Binding a strand of a Streptomyces thioesterase domain-containing protein

The surface this binder covers is an exposed β-strand, with neighbouring loops and short stretches of helix, on a thioesterase domain-containing protein from Streptomyces. All structures and binding outcomes here are predictions, with no experimental measurements behind them.

Target sequence: MSTSLRAGGPVGVHRTRIEWIDTDAAGIYHNGTVVRFVEAAEASLMHGLGLHDYFPVAPRVRYEVDFEAPLFFGQDVCAVVEPVRIGTTSMTFDFEVWGEEFRGRPRRRAAHGRYVTVHIGGDHHGGAASAPWPTEWVAALTGPVGSPQDRPAYSLE

Starting minibinder, 67 residues: SEKLDAPIKITFDFIDPETGEIRMRMTFLNPFAKDRDELEKLLESLREEFERSSPDDLRIEYSVKPS

Computed backbone of the complex, before any changes:
């Protein structure tokens, strides 16, 4: 059984700033850094829903990132993650990473993409087995959207 | 250095060495690389990061293709 989510579901938001450790020698952020921001936004989502046991049982199995613009040392960043499909044993998330206005450059989307997590449960003998998500987790992720504070402008469609 | 004008797709497969199954696939579309030298540096940087952060027993393979 699977549940498709529609617009207006819960979102995760992570706001940060590009630090020097995030950049190459020219001050442009490393492409891999985007994954860290997206995972922080996912953590914000799950924490806000009280789903504190999610991460240890939900490894990523597919991850796609489309890079559109660089980010620079000292630039503010906003990452947004939205669940868009809940399968019986998997979840699919859309994400966007935005660079805020910086040194005369207007706010711009730096990257967007999609990833899939799988619920690991049961006996690991003979390999990891997938398991249905707890029904209360599905209910939390499909419930009505609360009033998001400081919801960023973004374009997940 | 040779300029890269075409869109690029990099795919990293994380492979279970005992079963040969792909446990995770990460795809980067249009990464920041203006020429071949920057692309090679990007590939090595990503591979090193993934080897450091991924489970020790997975084999990492990558490919570069036009997107």
């Amino acid at each position: 059984m699977s549940t498709s989510l529609r617009a207006g579901g819960p979102v995760g938001v992570h706001r940060t700033r590009i630090e020097w450790i995030d950049t190459d020698a020219a001050g442009i952020y490393h492409n891999g850094t985007v994954v860290r921001f997206v995972e922080a936004a996912e953590a914000s989502l799950m924490h806000g829903l009280g789903l504190h046991d999610y991460f240890p049982v939900a490894p990523r199995v597919r991850y796609e990132v489309d890079f559109e613009a660089p980010l620079f040392f000292g630039q503010d960043v906003c990452a947004v993650v939205e669940p868009v499909r809940i399968g019986t044993t998997s979840m699919t998330f859309d994400f966007e990473v935005w660079g805020e206005e910086f040194r005369g450059r207007p706010r711009r989307r730096a990257a967007h993409g999609r990833y899939v997590t799988v619920h690991i449960g049961g006996d690991h003998h003979g390999g990891a087995a997938s398991a249905p998500w707890p029904t209360e987790w599905v209910a939390a992720l499909t419930g009505p959207v609360g009033s998001p504070q400081d919801r960023p402008a973004y374009s997940l469609e | 250095s040779e300029k890269l004008d075409a869109p690029i797709k990099i795919t990293f497969d994380f492979i279970d060495p005992e079963t040969g199954e792909i446990r995770m696939r990460m795809t980067f579309l249009n990464p920041f690389a203006k020429d071949r030298d920057e692309l090679e540096k990007l590939l090595e940087s990503l591979r090193e990061e993934f080897e450091r952060s991924s489970p020790d027993d997975l084999r990492i393979e990558y490919s570069v293709k036009p997107s």

The binder's second strand pairs with the target's, binder R25, T27 and L29 making backbone hydrogen bonds along target V61, Y63, V65 and F67. Beyond it, binder F32 rests against target F67, A69 and P70, while L42 in the binder's helix meets target N31. Each design is made from, and compared with, the best so far, called the parent.

Design 1 carries F32M, L46F and E49N, and its complex is predicted to be less tight than the parent's. Binder L46 and E49 only graze target G32, so losing the aromatic ring of F32 is a plausible cause, but the variant cannot be placed reliably and the substitutions are not separated.

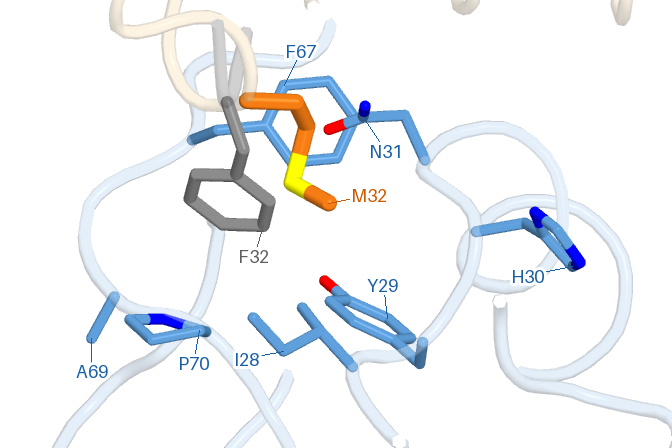
F32M overlaid on the parent's pose near target F67, A69 and P70, with the old side chain gray, the new one orange and target residues blue. Each close-up shows one of several predicted models, with close polar atoms joined by dashes; only those that persist from model to model count as bonds in the text.

Design 2 combines R25K, P31N and E49S, and predicted affinity goes down. Binder R25 pairs through its backbone, as lysine also could, and P31 and E49 hardly reach the target. With no dependable pose for the variant, the contacts leave this loss unexplained.

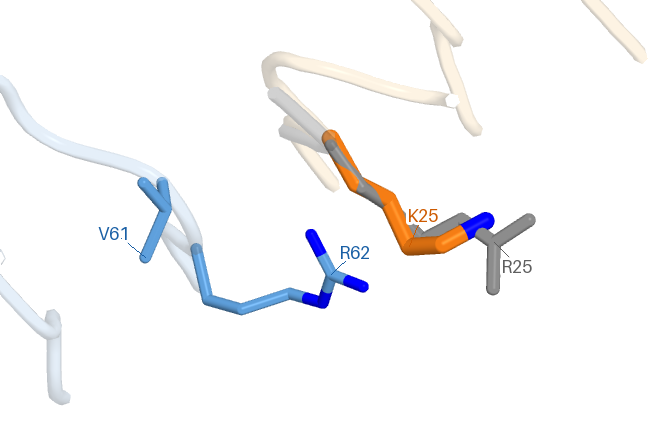
R25K overlaid on the parent's pose beside target V61 and R62.

Design 3, with N30D alone, is expected to associate far less readily than the parent. Binder N30 hydrogen-bonds to target D66, whereas the variant finds no convincing placement. Aspartate probably fails because it replaces a hydrogen-bond donor with a negative charge facing another carboxylate.

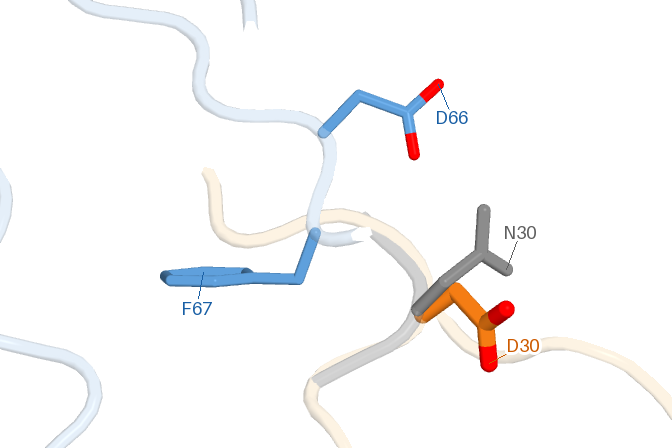
N30D overlaid on the parent's pose beside target D66 and F67.

In design 4, M24L is predicted to benefit binding. Methionine lies against target V61, while leucine also reaches R60, and binder F32 gains a backbone hydrogen bond to target N31. The branched, less flexible side chain may fit this patch better. This design becomes the parent.

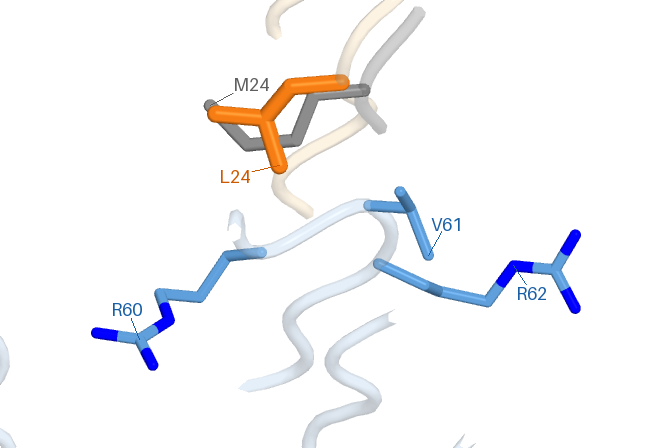
M24L with target R60, V61 and R62.

When design 5 introduces E18K and L46E, modelled binding is greatly weakened. Binder E18 has no lasting target contact, L46 only brushes target G32, and the variant's placement is uncertain. A charge replacing leucine might disturb the packing of the binder's own helix.

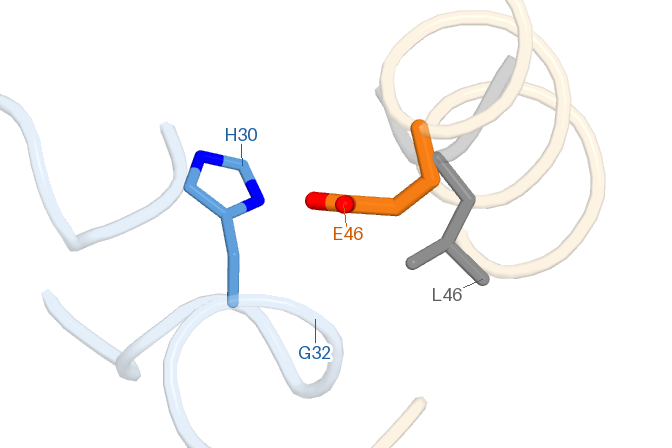
L46E overlaid on the parent's pose near target H30 and G32.

Design 6 pairs M26F with L42V, and the computed consequence for complex formation is a loss. Phenylalanine contacts target V35 and Y63, as the parent's methionine does. Valine, however, scarcely reaches target N31, and binder F32 loses its hydrogen bond to that residue. Either substitution could be responsible.

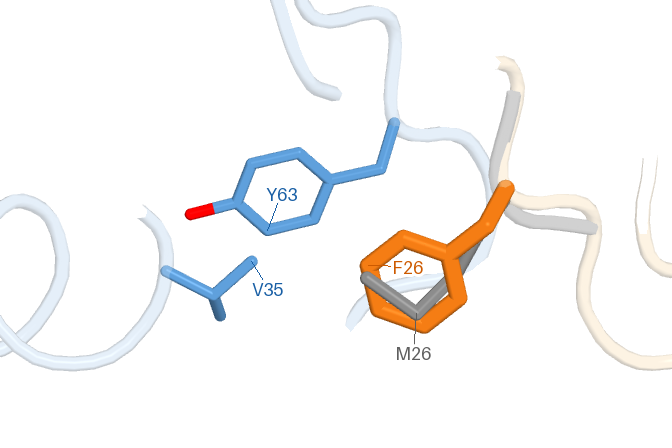
M26F with target V35 and Y63.

Design 7, carrying L24K, is predicted to bind far less tightly than the parent. Lysine keeps the contact with target V61 but loses R60. Its positive charge is probably unwelcome so near target R60 and R62.

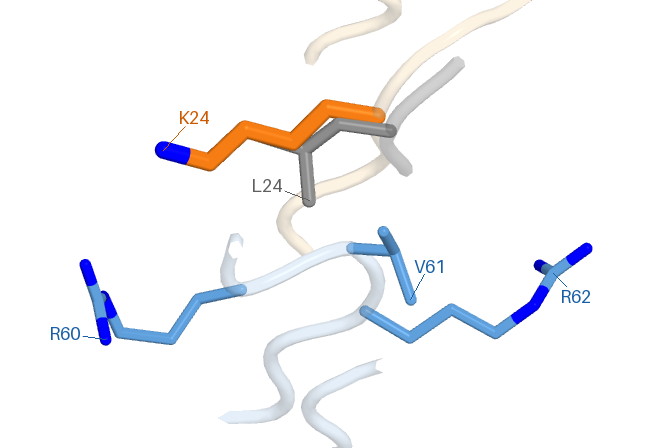
L24K with target R60, V61 and R62.

For design 8, with R23M, P31L and L42E, predicted affinity drops sharply. In the parent, binder R23 is peripheral, P31 lies against target N31 and F67, and L42 also meets N31. Disturbing both neighbours of target N31 may be costly, though there is no trustworthy pose to check.

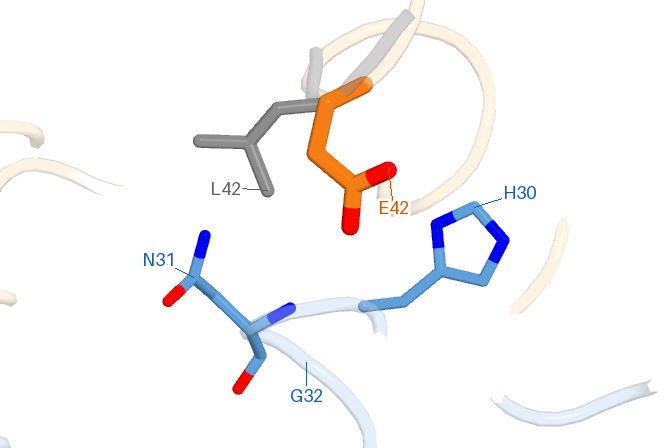
L42E overlaid on the parent's pose near target H30, N31 and G32.

Design 9, with N30D and L42F, is expected to associate much less readily. The parent's residues contact target D66 and N31 respectively, and the variant has no reliable placement. Since N30D is damaging by itself, we learn little about the phenylalanine.

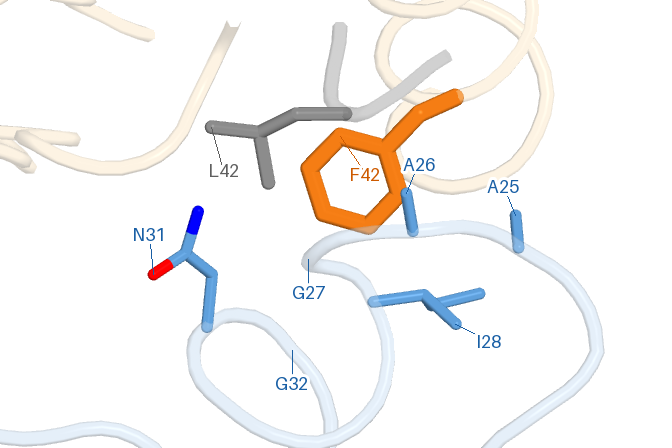
L42F with target I28, N31 and G32.

Applied together in design 10, T27I, L29R and E38Q are predicted to help binding. Strand pairing persists, binder I27 lies against target E64 as threonine does, and binder R29 forms a salt bridge with target D66. Binder Q38 stays off the interface. There are apparent costs: binder M26 leaves target V35, binder N30 loses its bond to D66, and binder R25 approaches the like charge of target R62. The salt bridge and isoleucine's preference for strands may outweigh these, though neither is tested alone. All three substitutions carry forward.

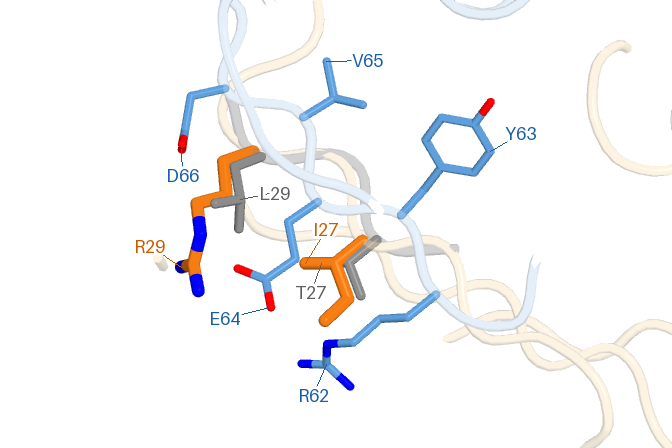
L29R and T27I along the target strand from R62 to D66.

When M26K, P31G and L42N enter the parent in design 11, computed binding is much weaker. Binder M26 and L42 supply nonpolar contact with target Y63 and N31 respectively, and the variant cannot be positioned with confidence. Polar replacements may spoil that packing, while glycine may loosen the loop.

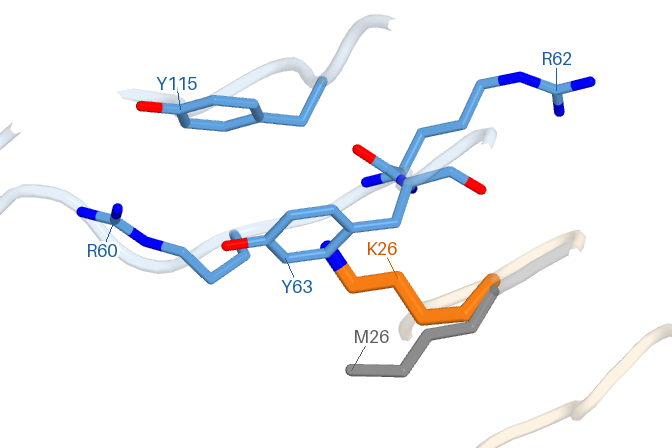
M26K overlaid on the parent's pose near target R60, R62, Y63 and Y115.

Design 12 brings L24A and Q38L, with a predicted loss in complex formation. Binder L24 now spans target R60, V61 and R62, whereas alanine reaches only V61. Binder position 38 makes no steady contact either way, so the shortened side chain is the likelier cause.

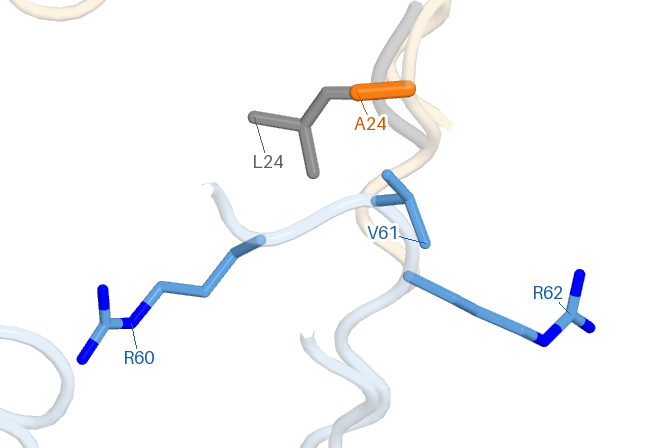
L24A with target R60, V61 and R62.

Design 13, with S45R and D57Y, forms a complex predicted to be tighter than the parent's. Serine has no consistent contact, but arginine extends from the binder's helix to lie against target H30 and hydrogen-bond to it. Binder F32 also trades packing against target E68 for N31. Binder position 57 remains out of contact, which points to the arginine without proving its role. Both substitutions are kept.

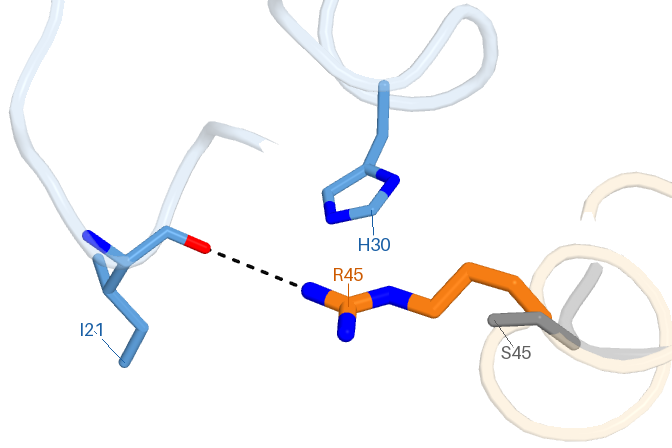
S45R with target I21 and H30.

For design 14, with R23V and L42V, predicted affinity goes up. Binder position 23 still only skims target R60 and V61, and V42 draws back from target N31. Meanwhile binder F28 gains contact with N31, and binder F32 with target I28. The smaller side chains may let these rings settle, although L42V also appears in the weaker design 6. This design is the new parent.

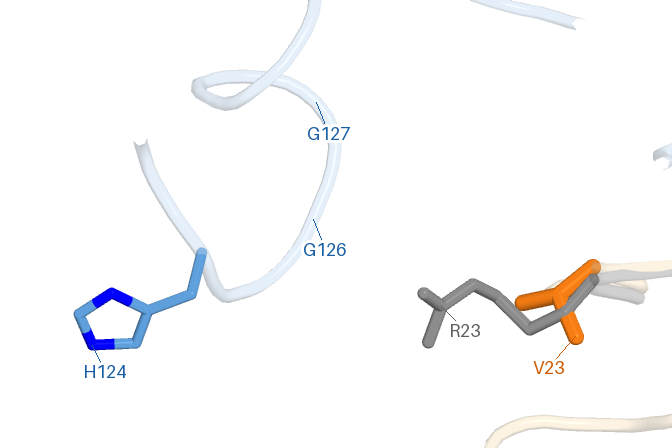
R23V with target H124, G126 and G127.

Design 15, with V23R and N30D, is expected to associate less readily. Binder position 23 stays marginal. Binder N30 now hydrogen-bonds to the backbone of target F67, a bond that aspartate loses. Binder F32 also gives up target I28, Y29 and its bond to N31, and new contacts with target V35, F67 and E68 apparently do not compensate.

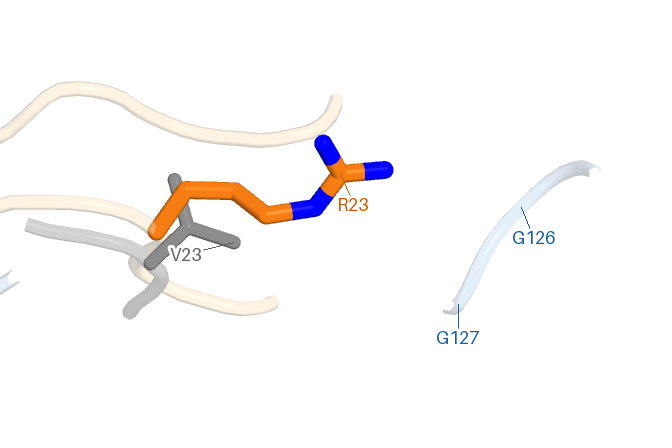
V23R with target G126 and G127.

In design 16, P7I, N30D and F32L are predicted to be strongly detrimental to binding. Binder position 7 stays off the interface, but D30 again lacks the bond to target F67, and L32 retains only target P70 from the ring's broad footprint. The pose shifts, with binder L24 leaving target R62 and binder R45 no longer resting on target H30. The substitutions at 30 and 32 probably both contribute.

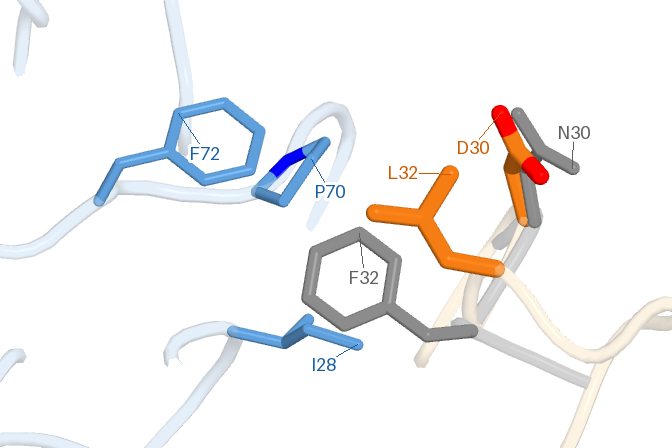
F32L and N30D near target I28, P70 and F72, with the parent overlaid on the new pose.

The best design overall is design 14, predicted to bind far better than the start, with a confidently modelled interface. It carries R23V, M24L, T27I, L29R, E38Q, L42V, S45R and D57Y.

Final sequence: SEKLDAPIKITFDFIDPETGEIVLRMIFRNPFAKDRDQLEKVLERLREEFERSSPDYLRIEYSVKPS

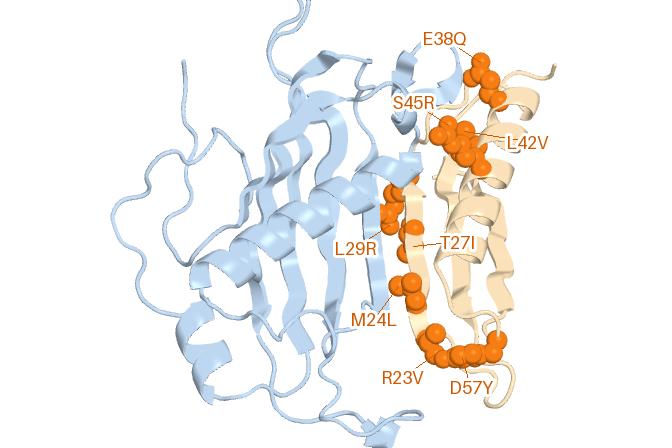
The final complex, with the target pale blue, the binder pale orange and side chains that differ from the start as orange spheres.

The predictions favor a binder that pairs with the target strand through the backbone of positions 25, 27 and 29. Along that binder strand they favor leucine at 24 against target R60 to R62, and retain nonpolar M26 against target Y63 and F28 against target N31, V65 and F67. Binder I27 and R29, favored as part of a group, face acidic target E64 and D66, with arginine bridging both. Beyond the strand, the preferred binder has a neutral hydrogen-bond donor at 30, an aromatic ring at 32 among target I28, Y29, F67 and P70, and probably a long donor at 45, where arginine reaches target H30 and the backbone of T23.

The clearest things to avoid in the binder are aspartate at 30 and lysine at 24, each tested alone. Combined substitutions also argue, less directly, against shrinking position 24, removing the ring at 32, or placing polar or charged side chains at 26, 42 and 46.